The starting design is a nanobody that lies across a largely helical face of its target, a SWIM-type domain-containing protein from Actinomycetes.

Target: MTRFEPYVEELLDFLLKRLDEAGFERLLVHEPRRMYAPYIFSGGGRVEQRGLMFTGCRTCSRIPEGGFNVEAWPCAHVLRLTLRFADDPGHHPGWRPENALFASGRLIHPDDAEDKFRS

Starting nanobody: QVQLVESGGGLVQAGGSLRLSCTASGRVYFIRVFAWFRQAPGKERDRVSAIFWGFPYRWYHDSVKGRFTISRDNAKNTVYLQMNSLKPEDTAVYYCAAIVAGDGGEGRGYIYWGQGTQVTVSS

Numbering is sequential along each chain, not by an antibody scheme. The binder's CDR2 covers target Leu12, Leu16, Leu28 and Pro32, while CDR1 and CDR3 meet the stretch from Glu25 to Glu31. Framework Phe37 and Arg47 rest on target Phe24, and Arg45 forms a salt bridge with target Glu21.

All structures here are computed, and every change in binding reflects a model's assessment of the interface rather than a measurement. Each mutant is compared with the parent, the best design so far.

Q: What does Phe52Tyr + Pro56Val do?

A: The predicted effect is strongly negative, and no reliable pose emerges. In the parent, these CDR2 residues touch target Leu28 and Glu31, and Met1, respectively. A buried hydroxyl or a loop loosened by losing proline could be responsible.

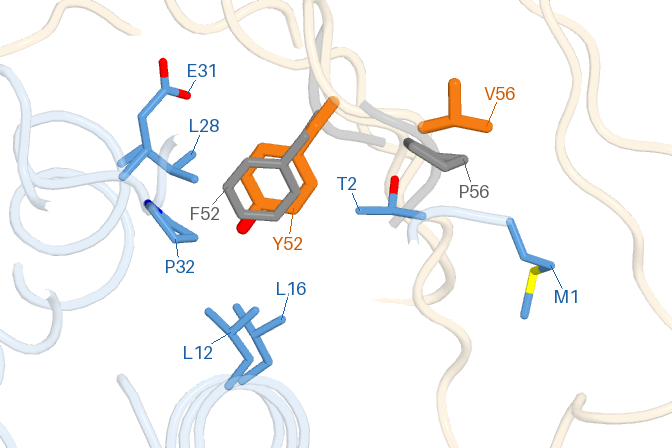
Phe52Tyr + Pro56Val near target Met1, Leu28 and Glu31, with old side chains gray, new ones orange and target residues blue. Throughout, dashed lines are the polar contacts of just the one model drawn; the text follows the consensus of the predictions, so the two can differ.

Q: How about Phe52Val + Arg108Ile?

A: This mutant scores far below the parent and cannot be placed confidently. CDR3's Arg108 only grazes target Val29, so the likelier cost is shrinking the ring that covers target Leu28.

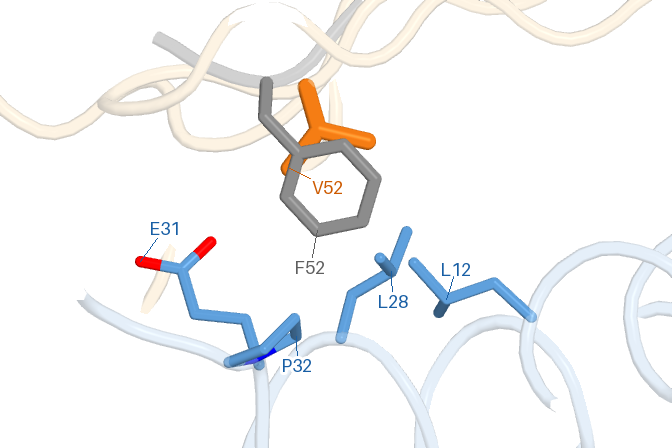
Phe52Val beside target Leu12, Leu28, Glu31 and Pro32.

Q: And Phe52Asn + Tyr57Arg?

A: The pair is computed to be highly unfavorable, leaving the pose uncertain. Tyr57 lies on target Glu9, Leu12 and Leu16 and hydrogen-bonds to Asp13. Arginine might suit those acids, but two polar replacements probably serve the leucines poorly.

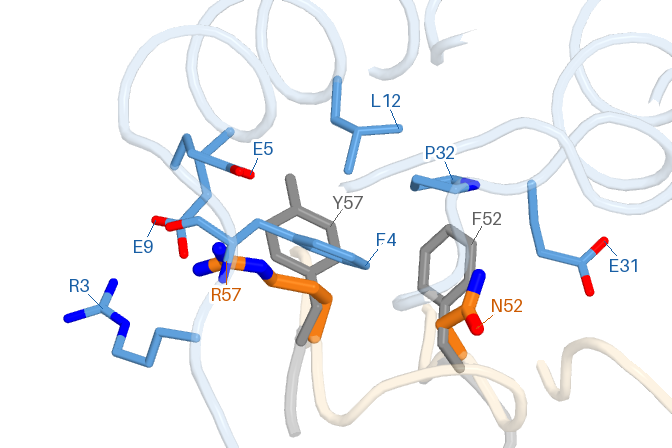
Phe52Asn + Tyr57Arg laid onto the parent's pose, near target Glu9, Leu12 and Pro32.

Q: What happens with Pro56Trp + Trp59Ile?

A: The modelled interaction gets much weaker, with no dependable pose. Pro56 touches target Met1 and Trp59 covers target Leu16. Reshaping CDR2 or uncovering that leucine could each explain it.

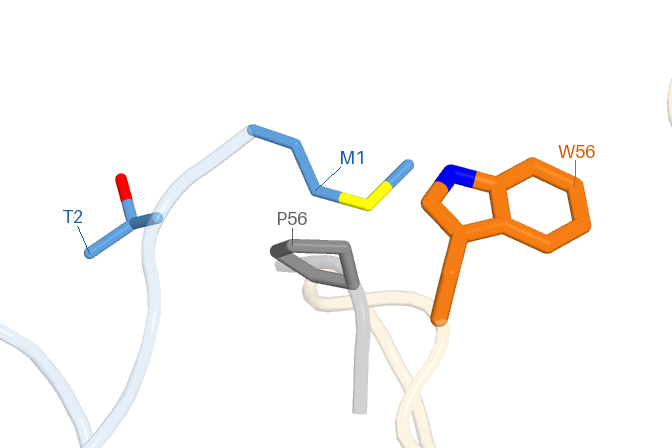
Pro56Trp beside target Met1 and Thr2.

Q: What follows from Arg32Pro + Gly107Leu?

A: The substitutions are predicted to destabilize the complex greatly, and its arrangement becomes unclear. CDR1's Arg32 lies against target Glu31, while Gly107 skims target Val29 and Thr59. Proline removes a complementary charge, and both changes may restrict their loops.

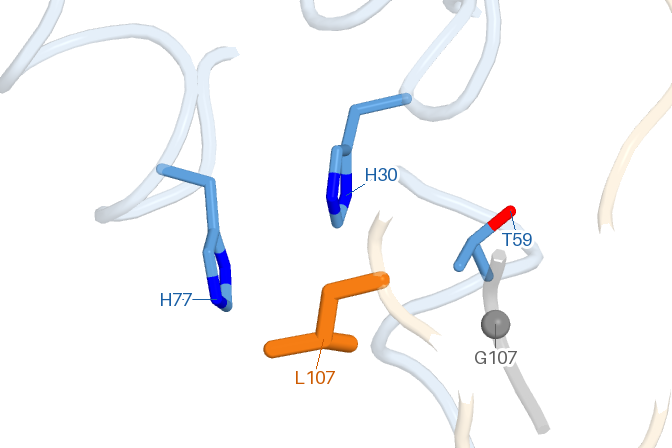
Gly107Leu laid onto the parent's pose, near target His30, Thr59 and His77.

Q: How does Gly54Ala + Ile99Tyr fare?

A: It scores above the parent. CDR3 position 99 shifts from target Leu28 and Val29 to Phe24 and Leu28, a patch that plausibly suits an aromatic ring. Ala54 has no lasting contact, where glycine brushed target Met1. Binder Trp59 gains target Lys17, though the Arg45 salt bridge and Phe52's contact with Glu31 disappear. Both substitutions carry forward.

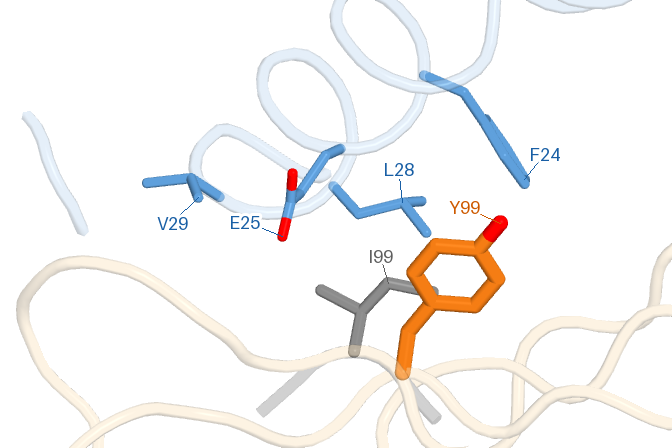
Ile99Tyr beside target Phe24, Glu25, Leu28 and Val29.

Q: What comes of Arg32Ile + Ala54Glu?

A: The predicted effect is sharply negative, without a trustworthy pose. In this parent, Arg32 forms a salt bridge with target Glu31, although it also sits near the like-charged Arg33. Isoleucine cannot keep that bridge. Ala54 has no contact to lose, but glutamate's added charge may also matter.

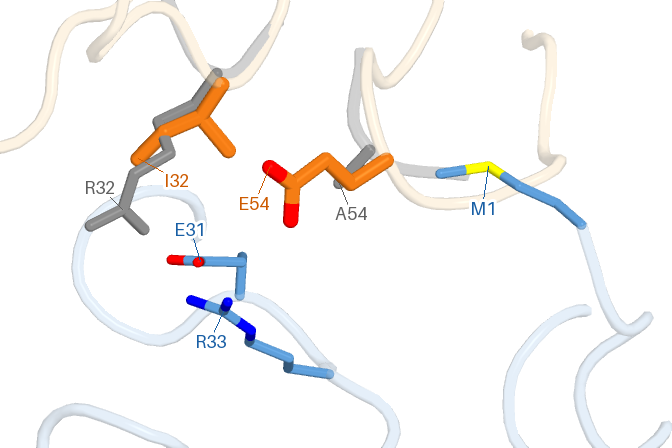
Arg32Ile + Ala54Glu near target Met1, Glu31 and Arg33.

Q: And Arg32Lys + Tyr57Pro?

A: The mutant scores far below the parent, and the model cannot settle on a pose. Lysine keeps the charge facing target Glu31, so suspicion leans toward proline, which removes a ring that contacts target Phe4, Glu9, Leu12 and Leu16 and hydrogen-bonds to Asp13.

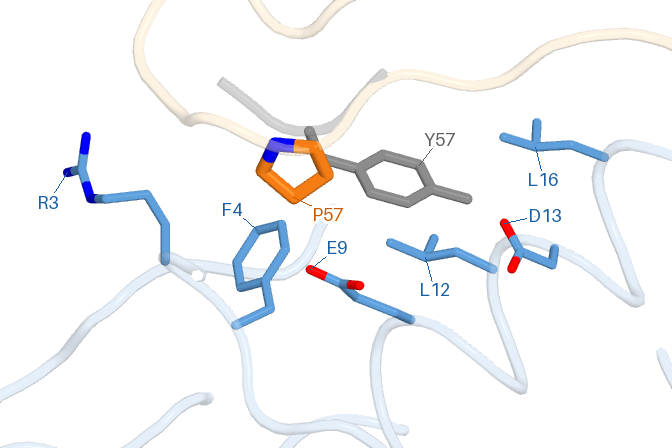
Tyr57Pro laid onto the parent's pose, near target Phe4, Glu9, Leu12 and Asp13.

Q: What does Phe55Ile + Tyr57Phe do?

A: The modelled interaction gets stronger. Position 55 trades target Phe4 for Pro32, keeping Arg33 and Arg34. Phe57 retains only target Glu9 and Leu12, while binder Trp59 takes over hydrogen bonding to Asp13, which may make the hydroxyl dispensable. Binder Arg45 regains its salt bridge and Ala54 meets target Arg33, though Arg32's bridge and Tyr99's contact with Phe24 go. This becomes the parent.

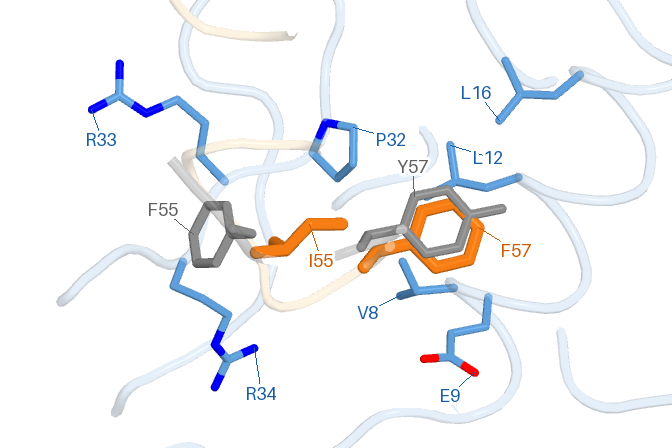
Phe55Ile + Tyr57Phe near target Glu9, Leu12, Pro32, Arg33 and Arg34.

Q: How about Phe52Leu + Ile111Arg?

A: These are computed to be very unfavorable, and no convincing pose remains. Phe52 now spans target Leu12, Leu16, Leu28 and Pro32, a hollow that leucine may underfill. Arginine also puts a charge where CDR3's Ile111 rests on target Phe24 and Glu25.

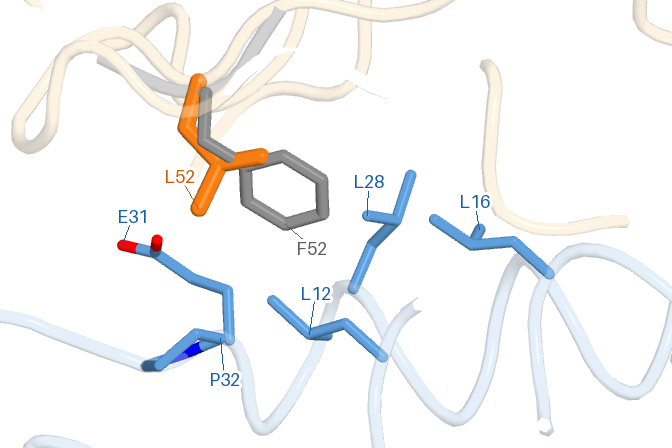
Phe52Leu laid onto the parent's pose, among target Leu12, Leu16, Leu28 and Pro32.

Q: What about Gly107Tyr + Ile111Arg?

A: The pair is predicted to destabilize the complex severely. The binder shifts, and neither new residue holds a contact, so position 111 gives up target Phe24 and Glu25. New contacts from binder Arg32 and Ile55 apparently cannot offset this and the lost framework grip on target Phe24 and Glu21. Arg111 is a suspect, though never tested alone.

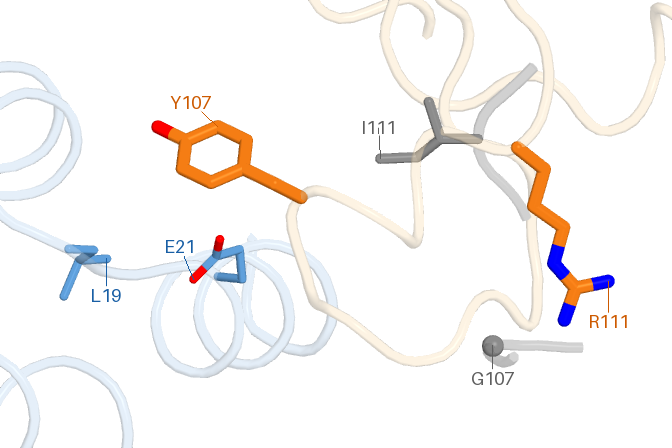
Gly107Tyr + Ile111Arg near target Leu19 and Glu21, with the parent laid onto the new pose.

Q: What happens with Phe52Met + Ile55Leu?

A: It scores below the parent. Met52 keeps target Leu12 and Pro32 but loses Leu16 and Leu28. Leu55 leaves Pro32 and Arg33 for the target's first four residues, retaining Arg34. That wider reach seemingly fails to repay the thinner hydrophobic packing at 52.

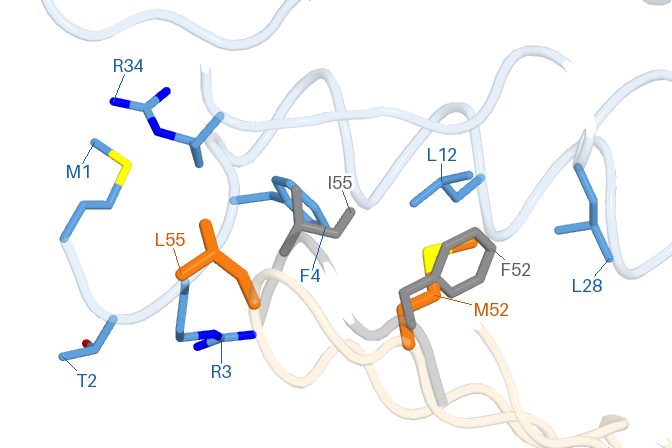
Phe52Met + Ile55Leu near target Met1, Phe4, Leu12, Leu28 and Arg34.

Q: And Tyr99Ile + Gly105Leu?

A: The predicted effect is negative. Ile99 touches target Phe24 and Leu28, where tyrosine touched Leu28 and Val29. CDR3's Leu105 finds no steady partner, whereas glycine skimmed target Arg58. The contacts offer no clear explanation, though the result fits a preference for the larger ring at 99.

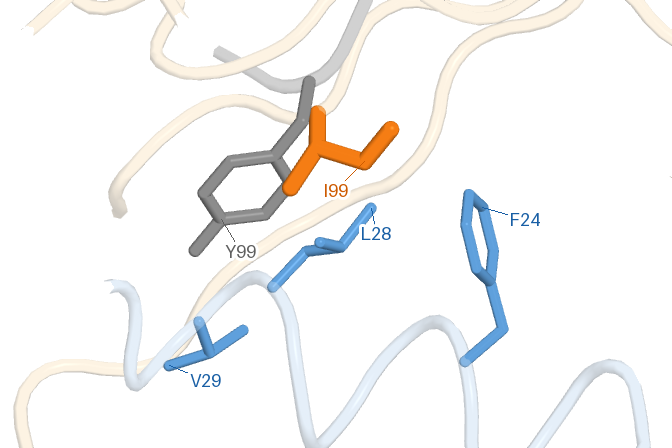
Tyr99Ile beside target Phe24, Leu28 and Val29.

Q: What follows from Ile55Phe + Phe57Leu?

A: The modelled interaction gets far weaker, and the pose is unresolved. Ile55 sits against target Pro32, Arg33 and Arg34, and Phe57 against Glu9 and Leu12. Since earlier parents accommodate Phe55, losing the flat ring at 57 seems the likelier cause.

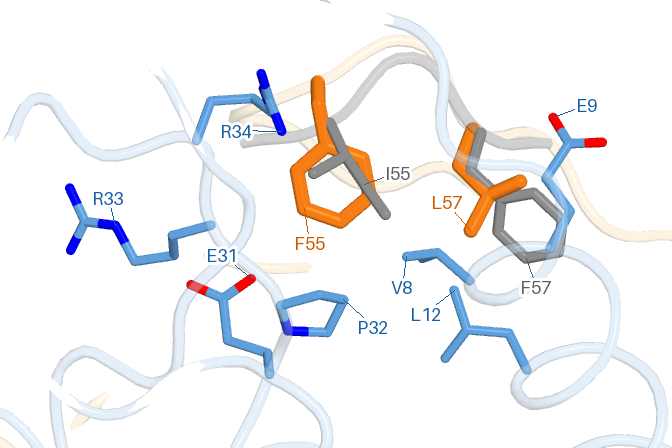
Ile55Phe + Phe57Leu laid onto the parent's pose, near target Glu9, Leu12, Pro32 and Arg34.

Q: How does Ile55Pro + Gly105Ser fare?

A: The pair is predicted to stabilize the complex. Pro55 exchanges target Pro32 and Arg33 for Arg3 and Phe4, keeps Arg34, and may stiffen CDR2. Ser105 makes no stable contact. Binder Arg32 recovers its salt bridge, Ala35 reaches target Phe24, and Arg47 packs against Leu16. Binder Ala54 loses target Arg33, and Asp62 loses a bridge to target Lys17. Both substitutions are kept.

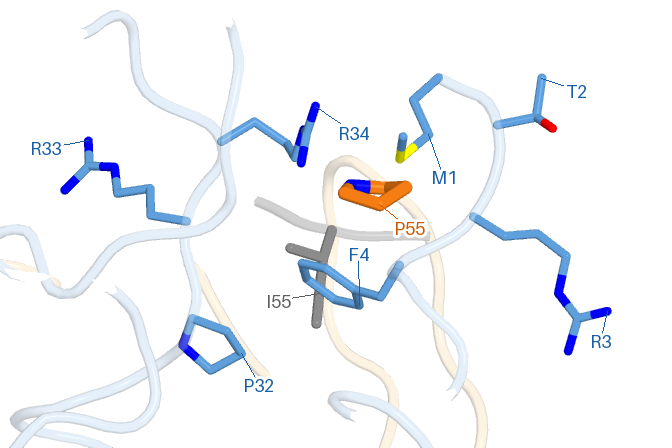
Ile55Pro near target Arg3, Phe4, Pro32, Arg33 and Arg34.

Q: What comes of Arg32Leu + Phe57Val?

A: The mutant falls far below the parent in predicted binding and has no credible pose. Leucine cannot bridge to target Glu31, and valine is probably too short to cover target Phe4, Glu9 and Leu12. Either loss could dominate.

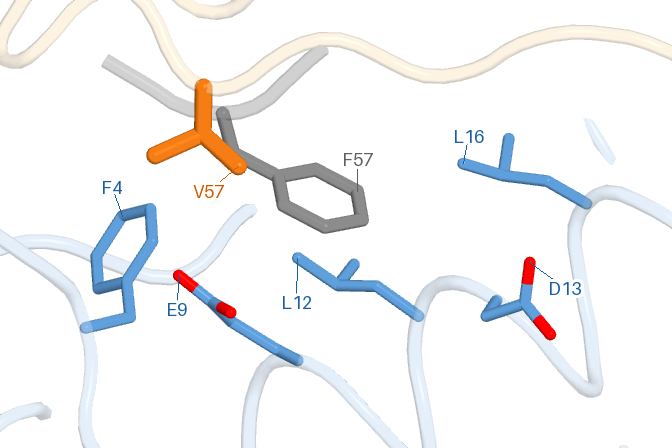
Phe57Val laid onto the parent's pose, near target Phe4, Glu9 and Leu12.

Q: What does Pro55Ile + Gly109Ile do?

A: It is computed to be strongly unfavorable. CDR3's Ile109 presses on target Glu25, Leu28 and Val29, where glycine had no regular contact, and Ile55 swaps Arg3 and Arg34 for Pro32. The binder moves, pulling Ala35 and Phe37 off target Phe24, and Arg47 replaces Arg45 at Glu21. Because an earlier parent accommodates Ile55, the bulk at 109 is probably what pries the framework away.

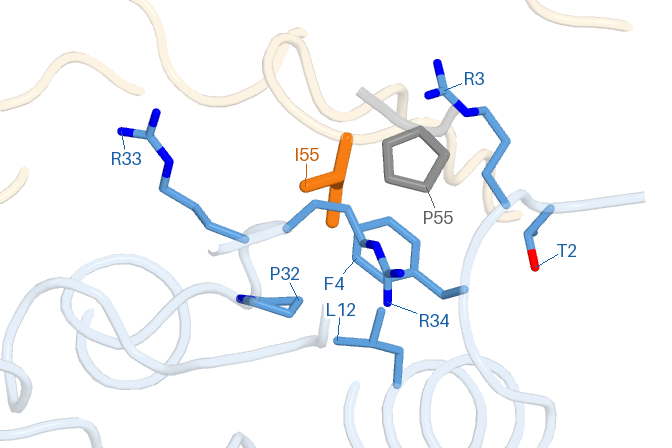
Pro55Ile near target Arg3, Phe4, Pro32 and Arg34.

The best design carries Gly54Ala + Phe55Pro + Tyr57Phe + Ile99Tyr + Gly105Ser. It scores far above the start, with a confidently predicted interface.

Final nanobody: QVQLVESGGGLVQAGGSLRLSCTASGRVYFIRVFAWFRQAPGKERDRVSAIFWAPPFRWYHDSVKGRFTISRDNAKNTVYLQMNSLKPEDTAVYYCAAYVAGDGSEGRGYIYWGQGTQVTVSS

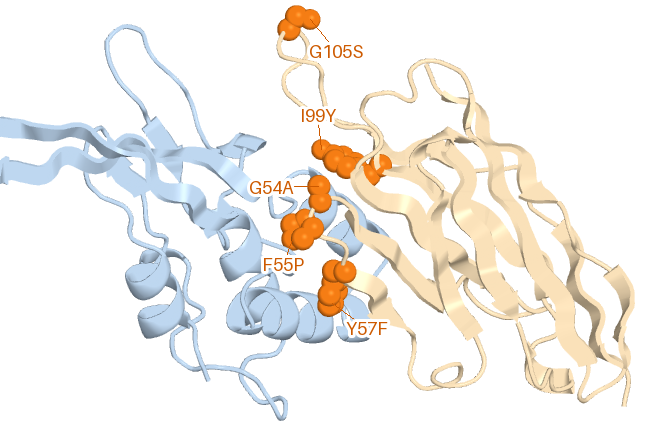
The final complex, target pale blue and binder pale orange, with side chains that differ from the start as orange spheres.

Every mutant changes two positions, so individual preferences remain inferences. The predictions favor aromatic cover for the target's hydrophobic face: binder Phe52 among Leu12, Leu16, Leu28 and Pro32, Phe57 over Phe4 and Leu12, Trp59 on Leu16 and Asp13, and Tyr99 on Leu28 and Val29. They favor a compact proline at 55, isoleucine at 111, and framework packing on target Phe24. At the acidic rim, they favor binder Arg32 facing Glu31 and Arg45 facing Glu21. They argue against replacing Phe52, Pro56 or Arg32, losing the ring at 57, putting arginine at 111, or adding bulk at CDR3 positions 105, 107 and 109.